The target is the baseplate protein J-like domain-containing protein from Enterobacterales.

Target sequence: MGLSASIAGLTTDRIYFEHDAPRGPGTANVYLLLDAGVSSAPFIDLVNNTVMGQGNHGHGDDVLCIAMPETQYDLNVVLYLYSSAVLTDEERELLKASASNLIRCAFRQNSGYDVEKTWPYARFSMSRLGEELHNTFPEIESVVFSRGDILSDLDVPRLRALGVTFG

Starting binder sequence: SRERLQELIREMAKAYAEDDEETLKKLKAEFNKIYVEVYKEEAPSPEELKLLMIVYLVVSELSHIEELKSQ

The predicted pose of the binder on its target:
Amino acid sequence: MGLSASIAGLTTDRIYFEHDAPRGPGTANVYLLLDAGVSSAPFIDLVNNTVMGQGNHGHGDDVLCIAMPETQYDLNVVLYLYSSAVLTDEERELLKASASNLIRCAFRQNSGYDVEKTWPYARFSMSRLGEELHNTFPEIESVVFSRGDILSDLDVPRLRALGVTFG
Amino acid sequence: SRERLQELIREMAKAYAEDDEETLKKLKAEFNKIYVEVYKEEAPSPEELKLLMIVYLVVSELSHIEELKSQ
Repeated sequence: MGLSASIAGLTTDRIYFEHDAPRGPGTANVYLLLDAGVSSAPFIDLVNNTVMGQGNHGHGDDVLCIAMPETQYDLNVVLYLYSSAVLTDEERELLKASASNLIRCAFRQNSGYDVEKTWPYARFSMSRLGEELHNTFPEIESVVFSRGDILSDLDVPRLRALGVTFG
Repeated sequence: SRERLQELIREMAKAYAEDDEETLKKLKAEFNKIYVEVYKEEAPSPEELKLLMIVYLVVSELSHIEELKSQ
């Protein structure tokens, strides 16, 4: 079972390569995908200095680690609660804030909810996001999204604007 | 120093690949301390350190495979 087998088992959907000579022949980029947020510039520079060279062109390394490409989206969400869900105004605002947080966790902008997230080379399903909301907040009878599924390439979908309201 | 940080990355990746949790824990602590001293910023998250070790191992494995093919 040597080192190669261990690496193959760890080469996951969190490390992405762009190998079509992005910086000229013999070059490739590697991108890191975090559960939330992005790595700091000093950390990326250290990665490059250690394994792929410096983050500039001075040393001719074949592989450069840089930030994962992002695509920004606007999303509006209308929550319809069961009429039997008797909530105070404070409880309704907390529910709205919690749902907003869950949605931002799915778009890798917050942490705290373990939900299906956006991925490169994938379909992000609004019906699945609705299911996550229903499973987490039993007060919710229905969820209406302002758009359908998001298809990604070598990029991670993020939210530019999120509006959550009650119907 | 930056040199020590890069030595630690190699050592951490080795310990990670070998499932040597005792050594890895010690190395992470030293890495985080030196990182803060060098960059004057918060140490990387545990997730970032894990990915760093994996990237190092993947890049090293790719280099090793290319080396074997050239023989």

Nothing was measured in a laboratory: every structure and every effect described here is a computed prediction.

The first mutant was E48Y, in helix 3 of the binder. Glu48 lay against the target's Leu34 and Phe43 and hydrogen-bonded to its Ser39. The substitution was predicted to be neutral, so the starting design remained the running best. Tyr48 kept both hydrophobic neighbors, reached the target's Val38, and hydrogen-bonded to Arg14 and the Asp35 backbone. However, the binder shifted, and its Tyr35 and Glu47 lost their hydrogen bonds to the target backbone. Gains and losses may have cancelled.

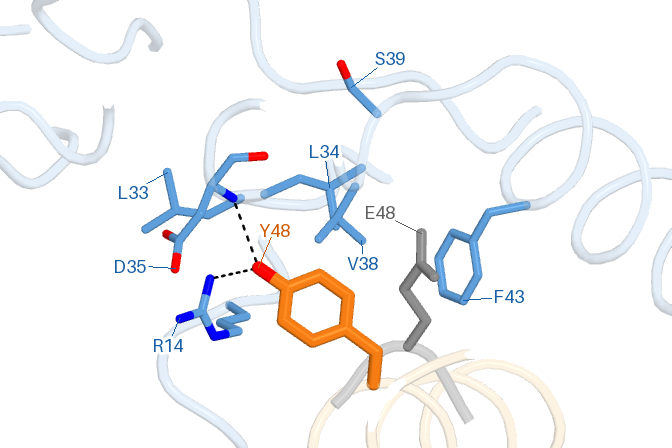
E48Y near target Arg14, Leu34, Asp35, Ser39 and Phe43, with the old side chain in gray, the new one in orange and target residues in blue. These views use one predicted model apiece and draw its polar contacts as dashes; the discussion ignores those that don't recur across predictions.

L51Y changed a helix 3 leucine that rested on the target's Arg14 and Leu32. Predicted affinity was far lower. The mutant could not be placed on the target with confidence, so its contacts are unknown. A plausible inference is that this spot has too little room for a rigid ring tipped with a hydroxyl.

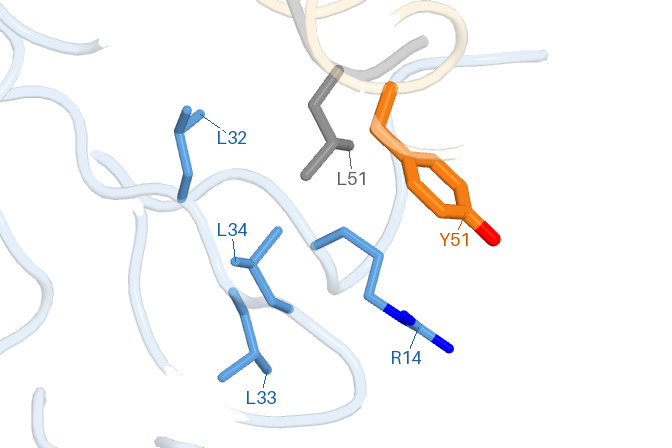
L51Y, overlaid on the earlier pose, with target Arg14, Leu32, Leu33 and Leu34.

Further along helix 3, V58E put a charge where valine had touched the target's Ile7 and Phe17. Predicted affinity was about the same. Glu58 stayed on Ile7 but left Phe17. The position may be exposed enough for the carboxylate to remain in water while the side chain's carbons meet the target.

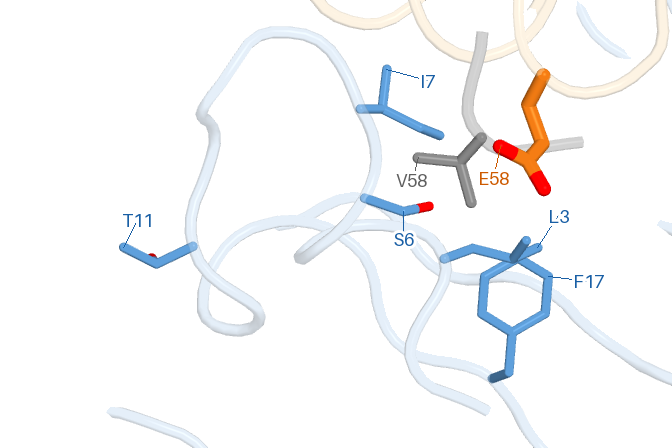
V58E with target Ile7, Thr11 and Phe17.

V58L offered the same Ile7 and Phe17 patch a larger hydrophobic residue. This too was predicted to be neutral, and Val58 stayed. Leu58 traded Ile7 for the target's Leu10 and Ile15, and the binder's Leu62 joined it on Phe17, while the binder's Leu51 came off target Leu32. Packing seems to have been redistributed without net gain.

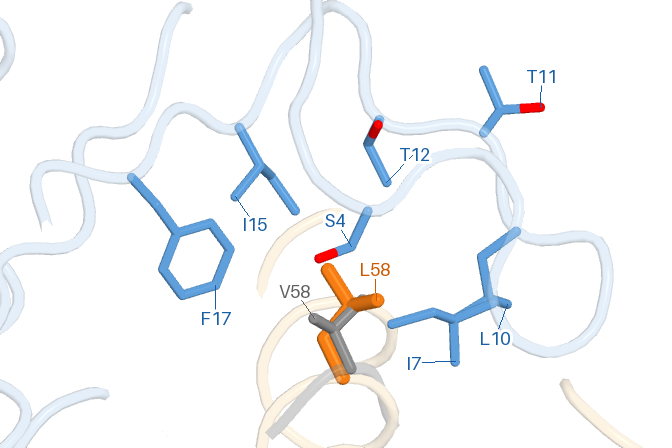
V58L with target Ile7, Leu10, Ile15 and Phe17.

In helix 2, Y35F removed the hydroxyl from a tyrosine that touched the target's Phe43 and Leu46 and hydrogen-bonded to the Phe43 backbone. The mutant was a far poorer predicted binder, and no reliable binding arrangement emerged. Since the two residues differ only by that hydroxyl, the hydrogen bond probably helped fix the binder in place.

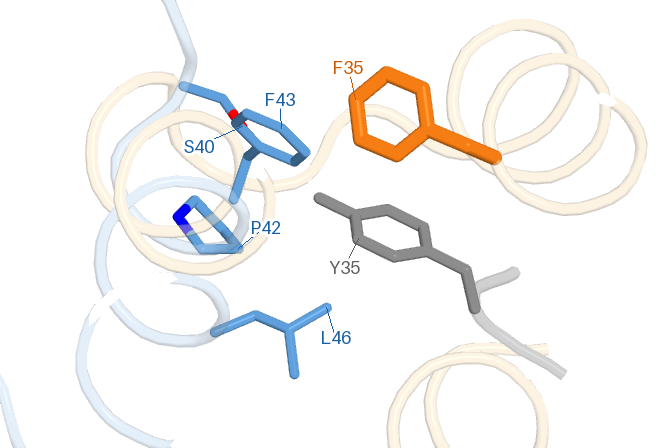
Y35F, overlaid on the earlier pose, with target Pro42, Phe43 and Leu46.

E41H altered the loop between binder helices 2 and 3, where Glu41 leaned on the target's Pro42. It was predicted to destabilize the complex severely, leaving the binder's position uncertain. So modest a contact does not explain the effect, although glutamate may have helped shape the loop.

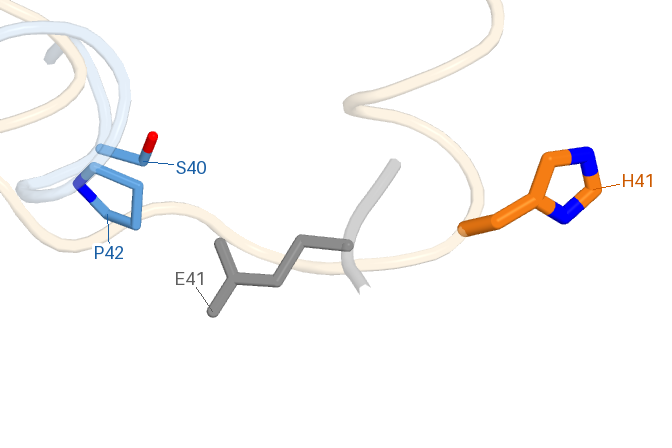
E41H, overlaid on the earlier pose, with target Ser40 and Pro42.

Y16F removed the hydroxyl from a helix 1 tyrosine that touched the target's Leu10. Predicted affinity hardly moved, and the substitution was not kept. Phe16 made no consistent contact with the target, suggesting that the Leu10 contact had contributed little. The same chemical change thus had very different effects at binder positions 16 and 35.

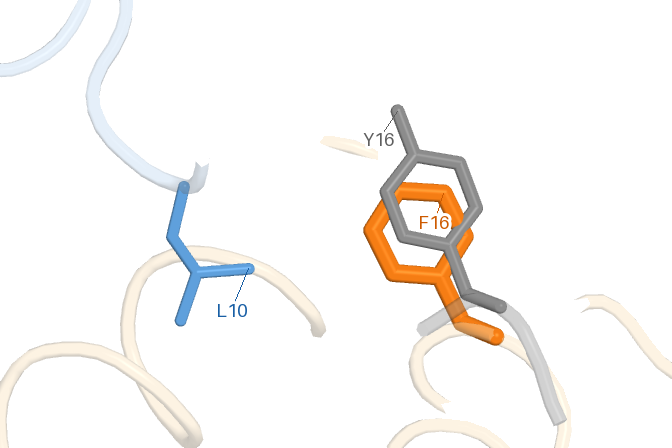
Y16F with target Leu10.

E61G removed the side chain of a helix 3 glutamate that hydrogen-bonded to the target's Ser4 and lay against Ser4 and Ile7. The mutant was predicted to bind more tightly and became the running best. Gly61 had no lasting target contact, and glycine usually weakens helices, so the gain has no obvious structural explanation. Perhaps holding a charge beside Ile7 had cost more than the hydrogen bond repaid.

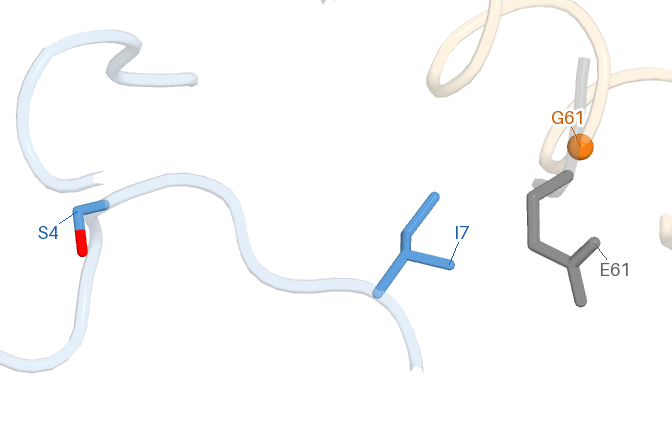
E61G with target Ser4 and Ile7.

On that background, I54T changed a helix 3 isoleucine that contacted the target's Leu10 and Ile15. Predicted affinity was lower. Thr54 reached only Ile15, and the binder's Gln6 lost a hydrogen bond to target Thr50. Threonine branches like isoleucine but is smaller and polar, so it probably covered this hydrophobic patch less well.

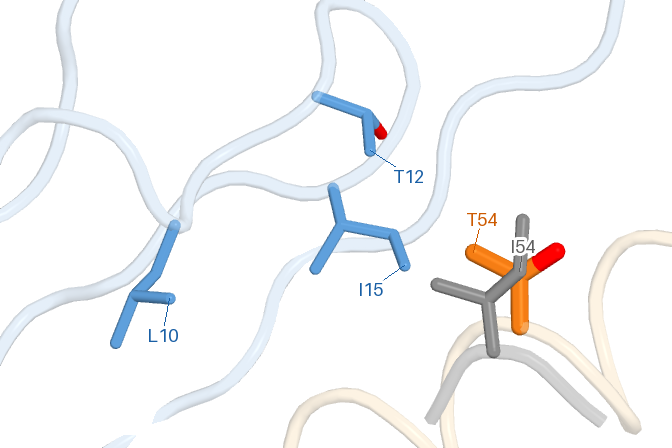
I54T with target Leu10, Thr12 and Ile15.

E66V lay near the end of helix 3, where Glu66 only grazed the target's His59 and Gly60. It was predicted to be neutral. Val66 had no persistent target contact, and a distant salt bridge between binder Arg2 and target Asp45 disappeared without evident cost. Position 66 appears to lie at the fringe of the interface.

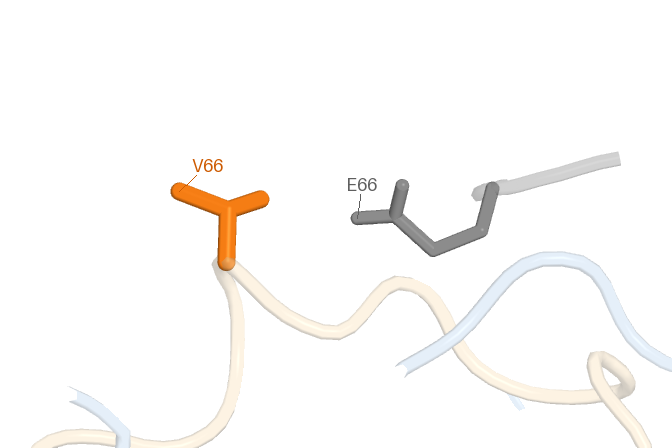
E66V, with the old binder overlaid on the new pose and no target residue near enough to draw.

E47I placed a hydrophobic residue near the start of helix 3. Glu47 formed a salt bridge with the target's Arg14, touched Leu34 and Asp35, and hydrogen-bonded to the Asp35 backbone, despite that residue's nearby negative charge. The mutant was predicted to bind far more weakly and had no dependable pose. Isoleucine can make neither polar interaction, which suggests that together they had outweighed any repulsion from Asp35.

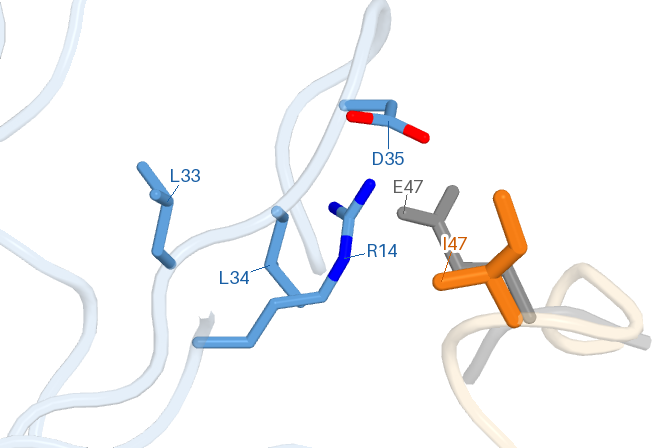
E47I with target Arg14, Leu33, Leu34 and Asp35.

E66Q removed the charge from the glutamate that brushed the target's His59 and Gly60, while keeping its shape. Predicted affinity was essentially unchanged, and Glu66 was retained. Gln66 did hydrogen-bond to His59, but an exposed bond competes with water and may add little.

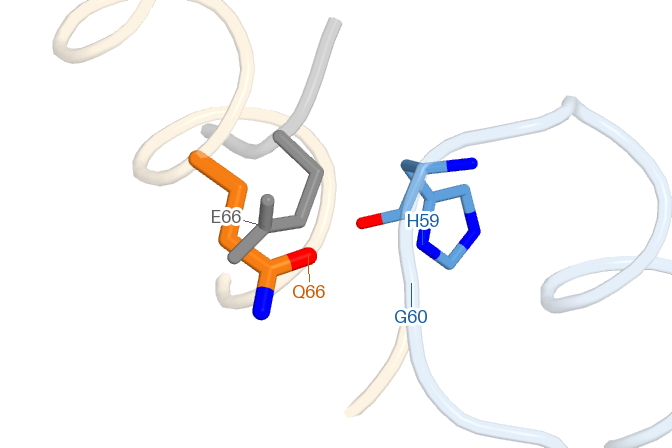
E66Q with target His59 and Gly60.

P44W put a large ring in the loop before helix 3, where proline sat against the target's Phe43. It was predicted to be deleterious. Trp44 touched both Phe43 and Leu46, but the binder moved. Helix 3 gained contacts with the target's Val30, Val47 and Val51, while binder Glu47 lost its salt bridge to Arg14, Phe31 left Leu46, and Gln6 lost its bond to Thr50. Extra bulk, or the loss of proline's rigidity, probably disturbed interactions worth more than the new ones.

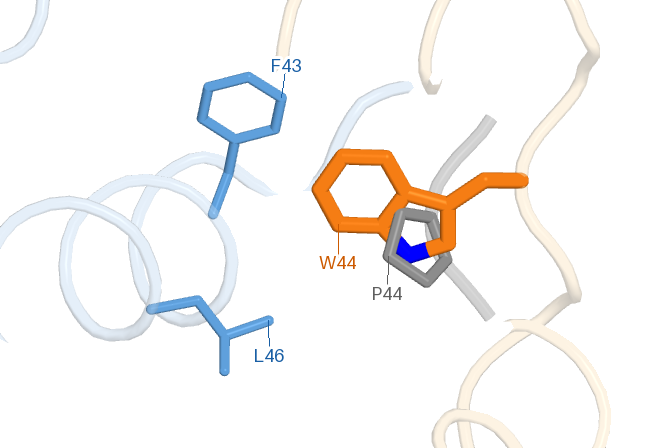
P44W with target Phe43 and Leu46.

A17L enlarged a helix 1 alanine that had no regular contact with the target. The mutant was a better predicted binder and became the running best, now carrying E61G and A17L. Leu17 made no regular target contact either, so the interface does not account for the gain. An effect on the binder's own packing is possible.

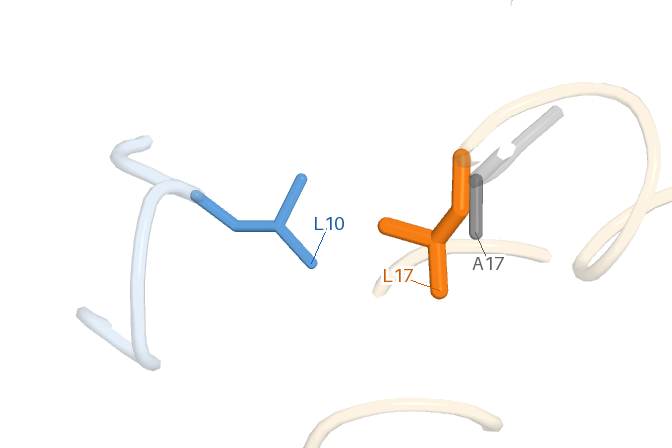
A17L with target Leu10.

Also in helix 1, Q6M replaced a glutamine that touched the target's Asn49 and Thr50 and hydrogen-bonded to Thr50. This was predicted to destabilize the complex. Met6 kept both neighbors but not the hydrogen bond. These polar target residues probably suit an amide better than a nonpolar side chain of similar size.

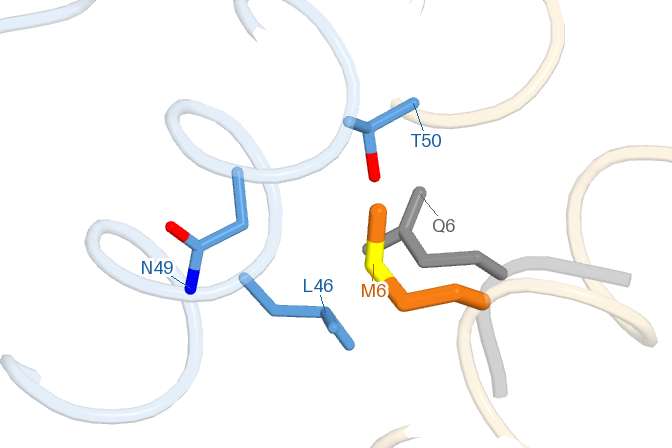
Q6M with target Leu46, Asn49 and Thr50.

L52F changed a helix 3 leucine that nestled against the target's Phe43, Leu46 and Val47. Predicted affinity was higher, and the substitution joined E61G and A17L in the running best. Phe52 kept those contacts and extended to target Thr50, while binder Val55 gained target Val30. The ring probably covered this hydrophobic helix face more fully. That apparently outweighed losses in binder helix 1, where Ile9 left Leu46 and Gln6 gave up both Asn49 and its hydrogen bond to Thr50.

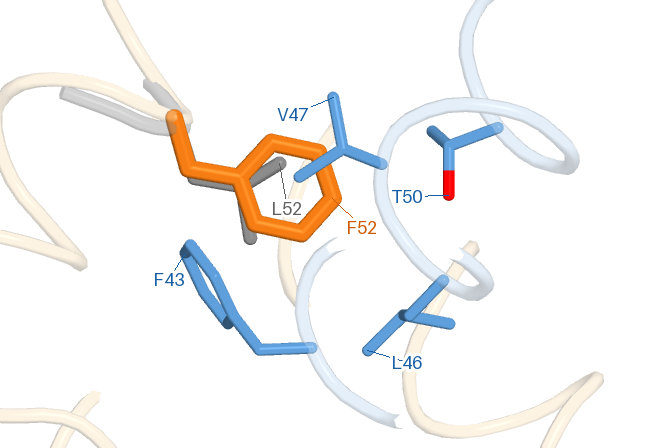
L52F with target Phe43, Leu46, Val47 and Thr50.

E47D shortened by one carbon the glutamate that paired with the target's Arg14, touched Leu34 and hydrogen-bonded to the Asp35 backbone. Predicted affinity fell sharply. Asp47 kept the salt bridge but lost the other interactions, and binder Leu51 came away from target Leu32. Read alongside E47I, this suggests that charge alone was insufficient and that glutamate's reach also mattered.

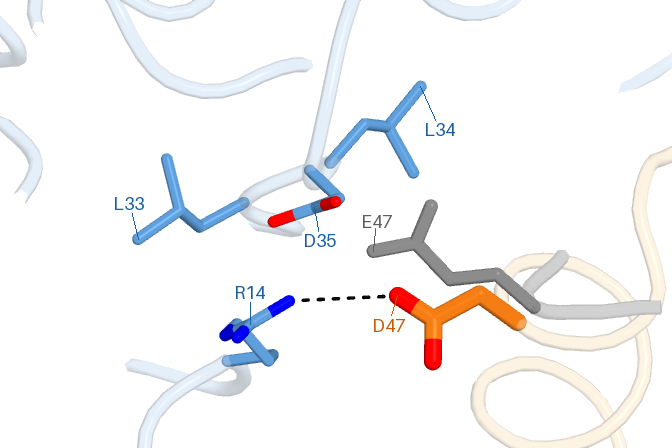
E47D with target Arg14, Leu33, Leu34 and Asp35.

The best design overall combined A17L, L52F and E61G, and was a far better predicted binder than the starting design, with a confidently modelled interface.

Final binder sequence: SRERLQELIREMAKAYLEDDEETLKKLKAEFNKIYVEVYKEEAPSPEELKLFMIVYLVVSGLSHIEELKSQ

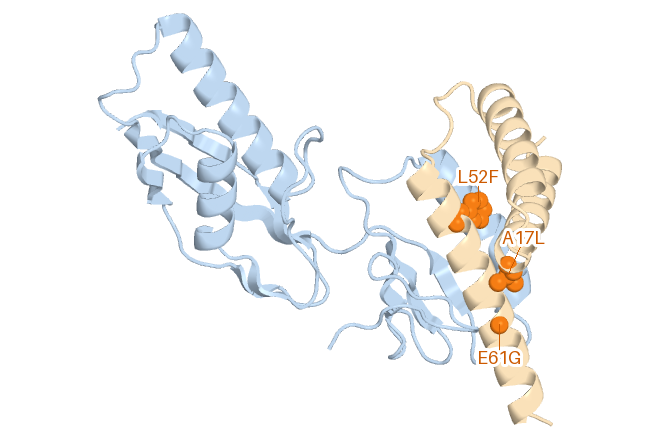
The final complex, with the target in pale blue, the binder in pale orange and the side chains that differ from the start as orange spheres.

For this target, the predictions favor a hydrophobic face on binder helix 3 with precisely placed polar groups beside it. Position 52 preferred phenylalanine to leucine against the target's Phe43, Leu46, Val47 and Thr50. Position 51 was better served by leucine than tyrosine near target Arg14 and Leu32, and position 54 by isoleucine than threonine on target Ile15. The favored polar anchors were binder Glu47, long enough to reach both Arg14 and the Asp35 backbone, and binder Tyr35, whose hydroxyl met the Phe43 backbone.

The predictions also favor keeping the binder's Glu41 and Pro44 in the loop and Gln6 facing target Thr50, along with glycine at position 61 and leucine at 17, although contacts explain neither of those two gains. Binder positions 16, 48, 58 and 66 tolerated the substitutions tried without benefiting. The changes to avoid were bulky rings at positions 44 and 51, histidine at 41, a smaller polar residue at 54, methionine at 6, and those that stripped Tyr35 or Glu47 of its hydrogen bond to the target backbone.